Scientist: The target is a stress-response A/B barrel domain-containing protein from Coleophoma. Our binder, a nanobody, is modelled against a mostly helical site with a loop alongside.

Target sequence: MADGKVIRVTMFKIPSKADQETILANYLTLSKTQLKDGKPYILSLEAGVAEDDPRSQGFTIVAKSVFKNMDDMKYYDTECAAHEKLKVGNKALGVEGLMTVFYSPSVVAGSA

Starting nanobody: EVQLVESGGGLVQAGGSLRLSCVASGINLDDLILAWYRQPPGNERDWVATISLSITEYADSVKGRFTVSRDNAKNTLYLQMNSLEPEDTATYYCWDIERDIWGQGTLVTVSS

Here is the predicted structure of the unmutated complex.
Amino acid sequence: MADGKVIRVTMFKIPSKADQETILANYLTLSKTQLKDGKPYILSLEAGVAEDDPRSQGFTIVAKSVFKNMDDMKYYDTECAAHEKLKVGNKALGVEGLMTVFYSPSVVAGSA
Amino acid sequence: EVQLVESGGGLVQAGGSLRLSCVASGINLDDLILAWYRQPPGNERDWVATISLSITEYADSVKGRFTVSRDNAKNTLYLQMNSLEPEDTATYYCWDIERDIWGQGTLVTVSS
Repeated sequence: MADGKVIRVTMFKIPSKADQETILANYLTLSKTQLKDGKPYILSLEAGVAEDDPRSQGFTIVAKSVFKNMDDMKYYDTECAAHEKLKVGNKALGVEGLMTVFYSPSVVAGSA
Repeated sequence: EVQLVESGGGLVQAGGSLRLSCVASGINLDDLILAWYRQPPGNERDWVATISLSITEYADSVKGRFTVSRDNAKNTLYLQMNSLEPEDTATYYCWDIERDIWGQGTLVTVSS
């Protein structure tokens, strides 16, 4: 696979619009405070509100992060202080469910 | 107004120990992501340690010798430095990562 990158996608069922705004602000803080060995390590972080679609199954917030390898994804998962703070903040929100997957891309295509 | 003030620096012989303090005002330290950095004379600032609610991390050069901790009753972050070496000579700073607030620093000089 190209570069050994690992992609992580987390989706949240958060029906409150106010809570949706709060978790997005928390992801913005995560983006500014994520450090490993004193340095930023997450290659890409994007989060947003899911567009209205009946196939969305009640998921309202999506976050996508890209890591250079599995070790960095596992660091994010269990050792990253910025991610710990995000998880603590999420406990105060009306999260009705979540799904997290992570993978190494097998198919890569595109014009950029 | 959030302020961080470091203290406890001084002159110490190689092999010695020193404890630095970082006292916070205007903010409760309990759930912050905080870091210690150091700036050796004539060099850039280097990361030393990070502490959050449940996570501590150390630069490889200080692991096993330095310990970061906090005292919530005193709203104070500590850096215990043992087995000091001349290479540890630097001005030490504490940093509130989220607010991008630094203390003014405390000088540590380790003589051979």

What does the site offer?

Colleague: The target presents a small nonpolar patch at A81 and A82, charges at E79, E84 and K85, and a neighboring stretch from T29 to G38. The structures and binding effects we discuss are inferred by computation, not observed. Numbering runs sequentially along each chain, and each round alters the parent sequence, the best design so far.

Scientist: Take S54N/I55M/I97D. In the binder's CDR2, S54 hydrogen-bonds to target E84 and I55 lies against E79 and E84. In CDR3, I97 rests on target T33 and L35. What happens?

Colleague: The variant is predicted to bind much more weakly, with no reliable placement. A charge beside nonpolar L35 may be costly, but the three changes can't be separated.

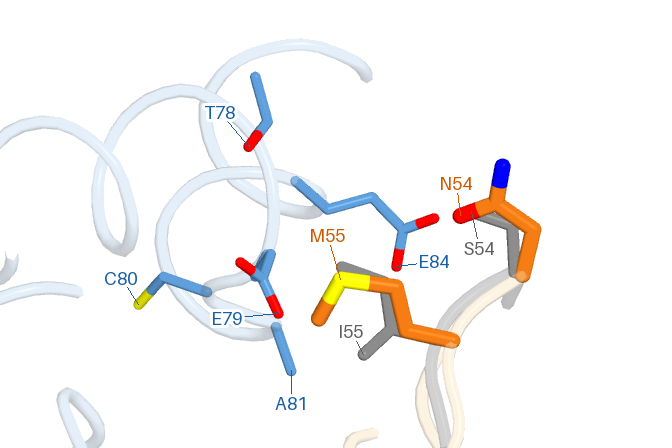
I55M and S54N overlaid on the parent pose near target E79 and E84, with old side chains gray, new ones orange and target residues blue. In every panel, a dashed line is a polar contact in that particular model; the text follows the consensus of the predictions, so the two can differ.

Scientist: What about L32I/E98R? Binder L32, in CDR1, grazes target K85, while E98, in CDR3, forms a salt bridge with it and touches T29 and T33.

Colleague: Much weaker binding is predicted, and the complex is uncertain. Arginine would put a positive charge beside K85, plausibly turning attraction into repulsion.

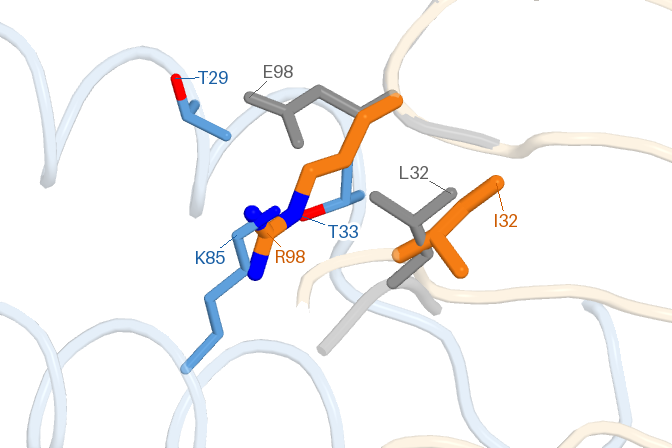
E98R and L32I overlaid on the parent pose near target T29, T33 and K85.

Scientist: And I33M/S52K/S54N? CDR1's I33 contacts target A81, A82 and K85. CDR2's S52 sits against A81 and, like S54, hydrogen-bonds to target E84.

Colleague: This is predicted to bind far more weakly. No dependable pose emerges, though lysine may be too bulky so close to A81.

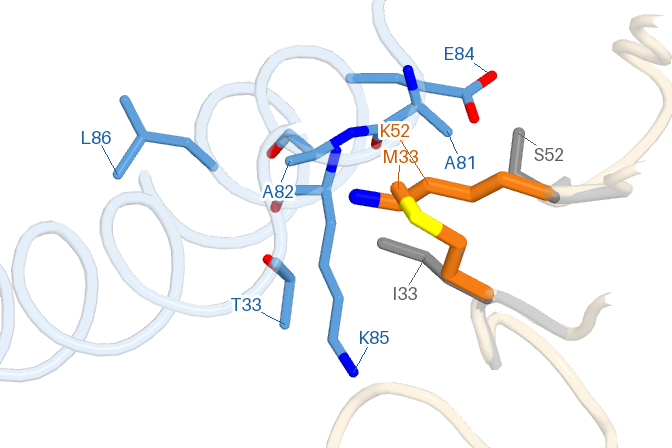
I33M and S52K overlaid on the parent pose near target A81, A82, E84 and K85.

Scientist: Next is D31G/L32D/E57H. Binder D31 and L32 only brush target K85. E57, in CDR2, leans on target Y75 and hydrogen-bonds to it, close to D37.

Colleague: It is predicted to bind more tightly and becomes the parent sequence. The G31 backbone hydrogen-bonds to target K85, and D32 forms a salt bridge with that lysine. H57 lies against target Y75 and E79, bonding to the E79 backbone. Binder I33 loses its contact with K85, and E98 with T29. Both engaging K85 and removing a negative charge near D37 could contribute.

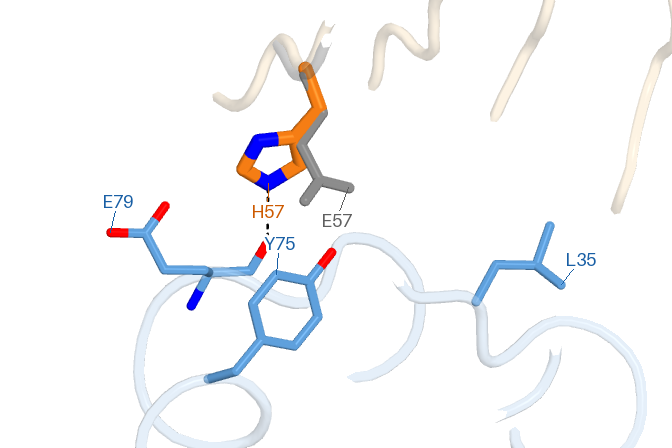
E57H beside target L35, Y75 and E79.

Scientist: How does I33D/S52T fare? Binder I33 now covers target A81 and A82, and S52 still meets A81 and E84.

Colleague: The prediction is much weaker binding, without a trustworthy pose. Aspartate may sit poorly against the alanines, or threonine's extra methyl may crowd A81.

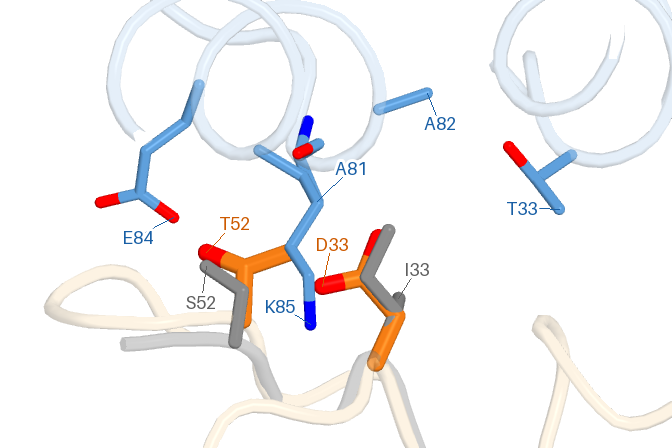
I33D and S52T overlaid on the parent pose near target A81, A82 and E84.

Scientist: Consider I55K/H57N/I97E. Binder I55 touches target E79 and E84, H57 meets Y75 and E79, and I97 covers T33 and L35.

Colleague: That variant is predicted to bind far more weakly, and its placement is unresolved. Two isoleucines become charged, which probably sacrifices nonpolar packing.

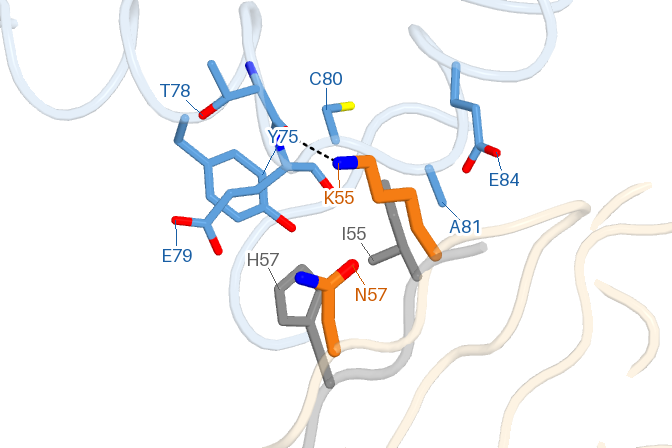
I55K and H57N near target Y75, E79 and E84.

Scientist: S52N/L53D/I55L stays within CDR2. All three original residues contact target E84, L53 through a backbone hydrogen bond. What follows?

Colleague: Binding is predicted to be much weaker, with no convincing arrangement. Aspartate could repel E84, and the other changes may distort the fit around it.

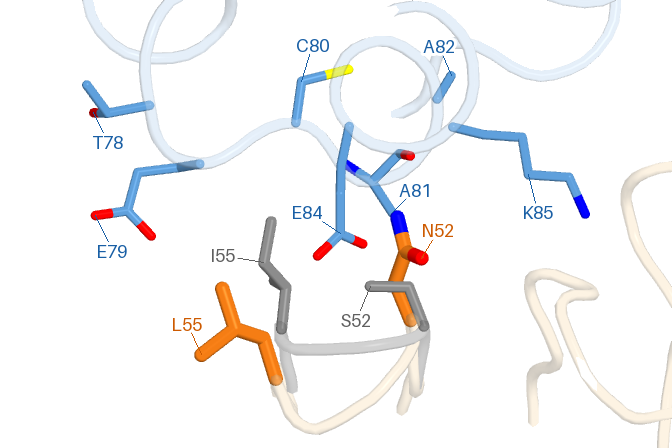
I55L and S52N overlaid on the parent pose near target E79, A81 and E84.

Scientist: What of D32T/S52R/S54E? Binder D32 pairs with target K85, and both serines hydrogen-bond to E84.

Colleague: It is predicted to bind much more weakly. The geometry is uncertain, but a lost salt bridge, a bulky arginine and an acid facing E84 are all plausible causes.

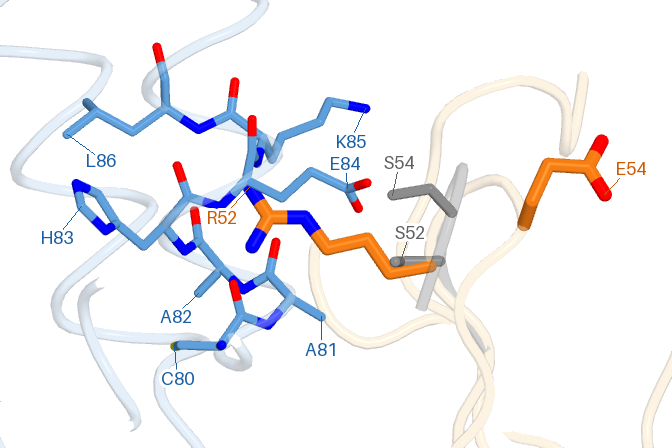
S52R and S54E overlaid on the parent pose near target A81, E84 and K85.

Scientist: Then comes D30S/I97V. D30, in CDR1, has no consistent target contact, while I97 rests on target T33 and L35.

Colleague: Tighter binding is predicted, so both changes enter the parent sequence. V97 keeps the same partners, and S30 makes no lasting contact either. Valine may fit more comfortably, but the contacts don't explain the gain.

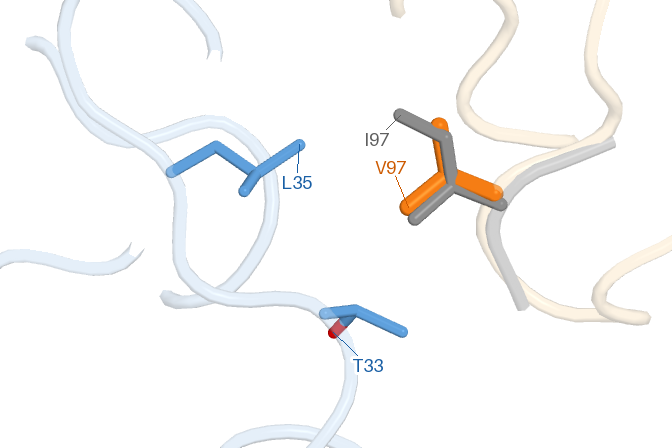
I97V beside target T33 and L35.

Scientist: What does I33L do alone? Binder I33 lies over target A81 and A82.

Colleague: The nanobody is predicted to bind far more weakly. L33 still reaches both alanines, but binder W95 and V97 lose contact with target L35. Moving the side chain's branch point seems to disturb packing nearby.

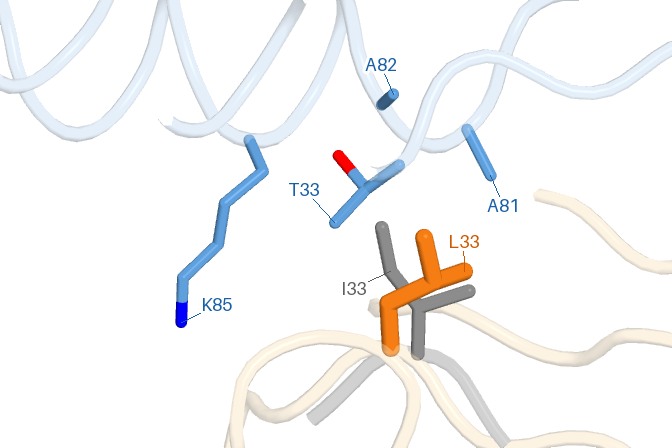
I33L among target T33, A81, A82 and K85.

Scientist: And E98D? Binder E98 currently lies against target K85 and forms a salt bridge with it.

Colleague: Predicted binding is about the same, and the parent sequence keeps E98. D98 preserves both interactions, suggesting that charge matters more than length here.

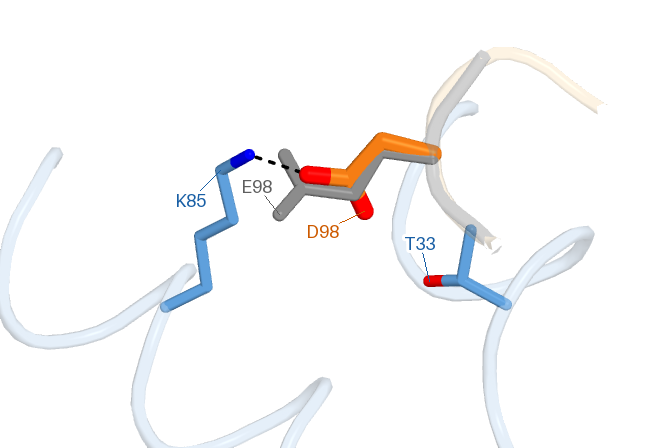
E98D near target T33 and K85.

Scientist: How about I55K/H57K? Binder I55 contacts target E79 and E84, while H57 touches Y75 and E79 and bonds to the E79 backbone.

Colleague: With this pair, it is predicted to bind much more weakly. K57 gains a salt bridge to E79 but gives up Y75 and the backbone bond, and K55 loses E84. Complementary charge apparently can't replace a close fit.

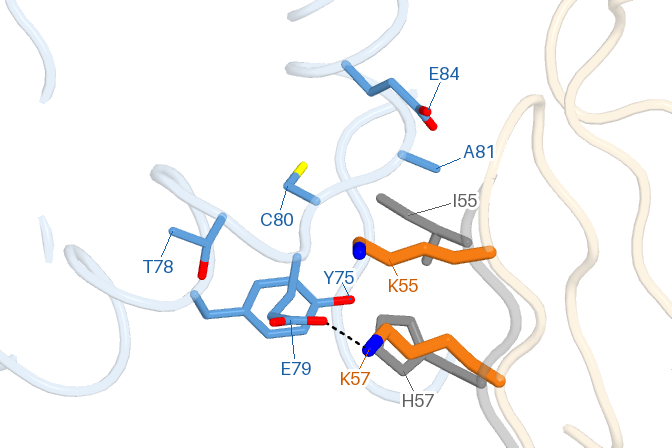
I55K and H57K beside target Y75, E79 and E84.

Scientist: This round has S52N/S54F/V97A. The binder's serines hydrogen-bond to target E84, and V97 sits on T33 and L35.

Colleague: Far weaker binding is expected, with no settled pose. Phenylalanine lacks the hydroxyl that bonds to E84, though any of the three changes could be responsible.

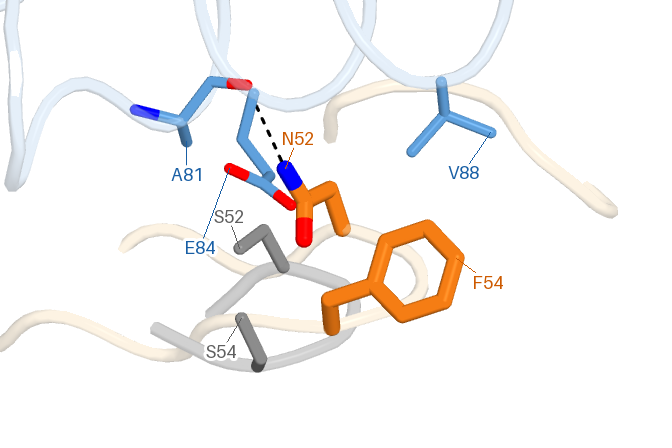
S52N and S54F near target A81, E84 and V88.

Scientist: What about V97A by itself, shortening the side chain on target T33 and L35?

Colleague: It is predicted to bind more weakly. A97 only skims T33 and no longer reaches L35, although binder L53 picks up target V88. Alanine is probably too small for the space.

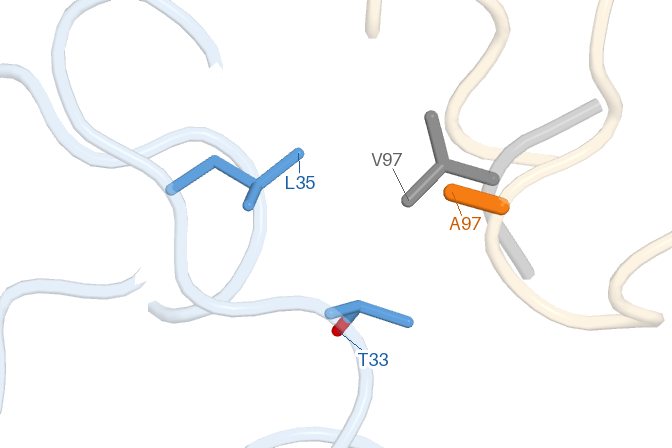
V97A beside target T33 and L35.

Scientist: And I55D/V97L? Binder I55 lies against target E79 and E84, and V97 against T33 and L35.

Colleague: Much weaker binding is the prediction, and no reliable complex forms. Aspartate between two glutamates would likely be repelled, while leucine's own effect is unknown.

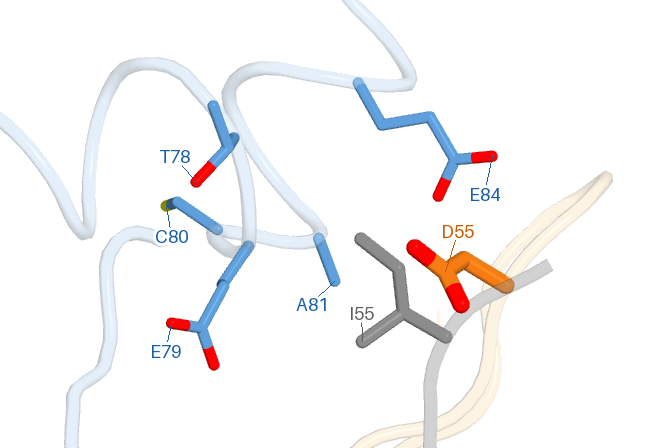
I55D near target E79, A81 and E84.

Scientist: What happens with S52G? Binder S52 touches target A81 and hydrogen-bonds to E84.

Colleague: This is predicted to bind more tightly and becomes the parent sequence. G52 hardly reaches either residue, but binder I33 gains target T33 and K85, and L53 gains K85. Binder H57 stops packing against E79, and W95 against L35. Removing the side chain may let the loops settle more favorably, outweighing the lost bond.

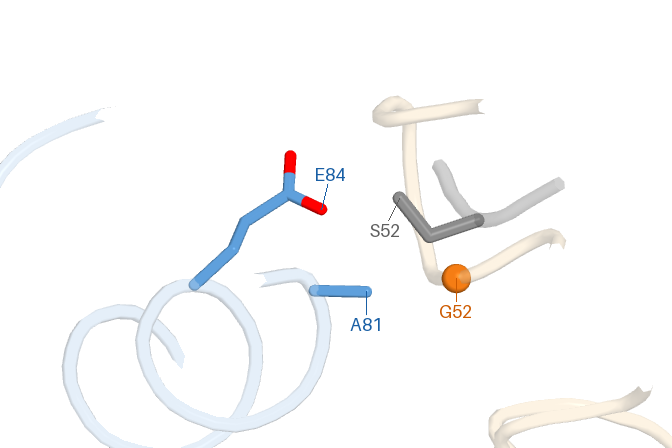
S52G beside target A81 and E84.

Scientist: Now take I33E/S54T. Binder I33 contacts target T33, A81 and K85, and S54 bonds to E84 through backbone and side chain.

Colleague: Predicted binding is essentially unchanged, so the parent sequence stays. T54 keeps both bonds and adds packing against E84, while E33 retains target T33 and A81. Glutamate's methylenes may partly stand in for isoleucine, or the changes may offset each other.

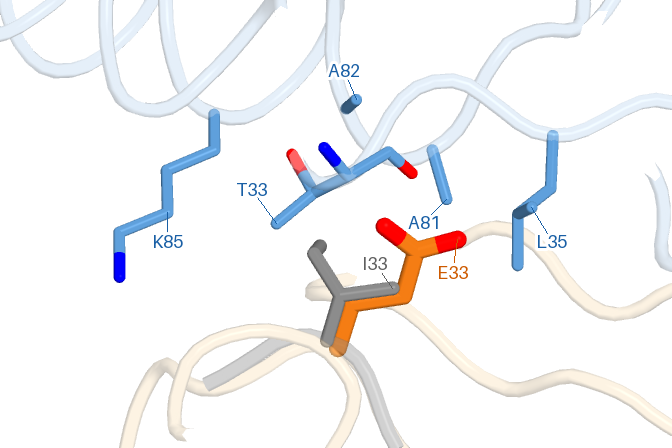
I33E among target T33, A81 and K85.

Scientist: What about D32E/H57I/E98Q? Binder D32 now just grazes target K85. H57 meets target Y75 and the E79 backbone, and E98 touches target T29 and T33 while pairing with K85.

Colleague: The variant is predicted to bind far more weakly. E32 remains marginal, I57 keeps Y75 without the backbone bond, and Q98 keeps its packing but trades the salt bridge for a hydrogen bond to T29. Binder L53 gains packing against E84, while I55 loses A81. The two lost polar interactions are the likeliest cause.

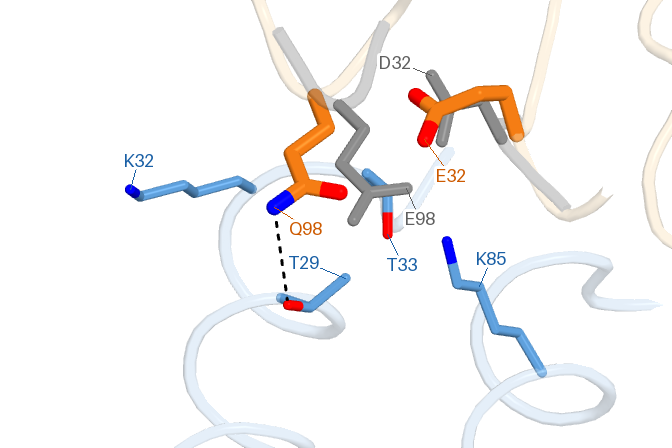
E98Q and D32E near target T29, T33 and K85.

Scientist: Which design is best overall?

Colleague: The one carrying D30S/D31G/L32D/S52G/E57H/I97V. It is predicted to bind much more tightly than the start, with a confidently modelled interface.

Final sequence: EVQLVESGGGLVQAGGSLRLSCVASGINLSGDILAWYRQPPGNERDWVATIGLSITHYADSVKGRFTVSRDNAKNTLYLQMNSLEPEDTATYYCWDVERDIWGQGTLVTVSS

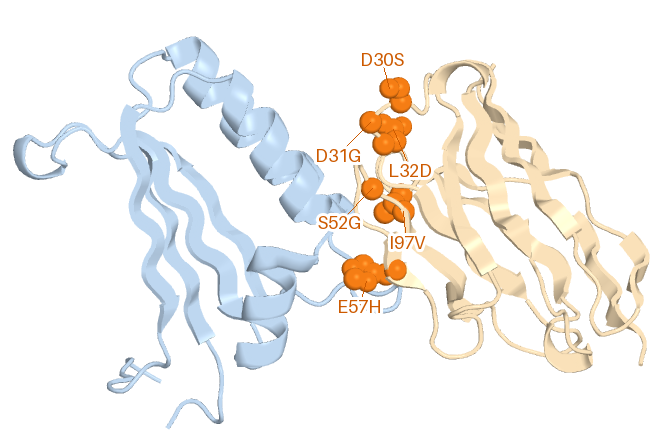
The whole final complex, with the target pale blue, the binder pale orange and side chains that differ from the start as orange spheres.

Scientist: So what does this target want from a binder?

Colleague: The predictions favor hydrogen bonds around target E84, from the backbone of binder residues 53 to 55 and a hydroxyl at 54. For target K85, they favor an acid at binder 98 and a backbone bond from G31. Histidine suits 57, reaching target Y75 and the E79 backbone.

For packing, they favor glycine at binder 52, isoleucine at 55 and valine at 97. Isoleucine suits 33, though glutamate is tolerated alongside S54T. The binder's framework residues Y37 and W47, never varied, hold the target loop around G38.

They argue against leucine at 33 and alanine at 97. Less certainly, since these changes come in combinations, they disfavor anything larger than serine at 52, charges at 55 or 97, acids at 53 or 54, and losing the negative charge at 98.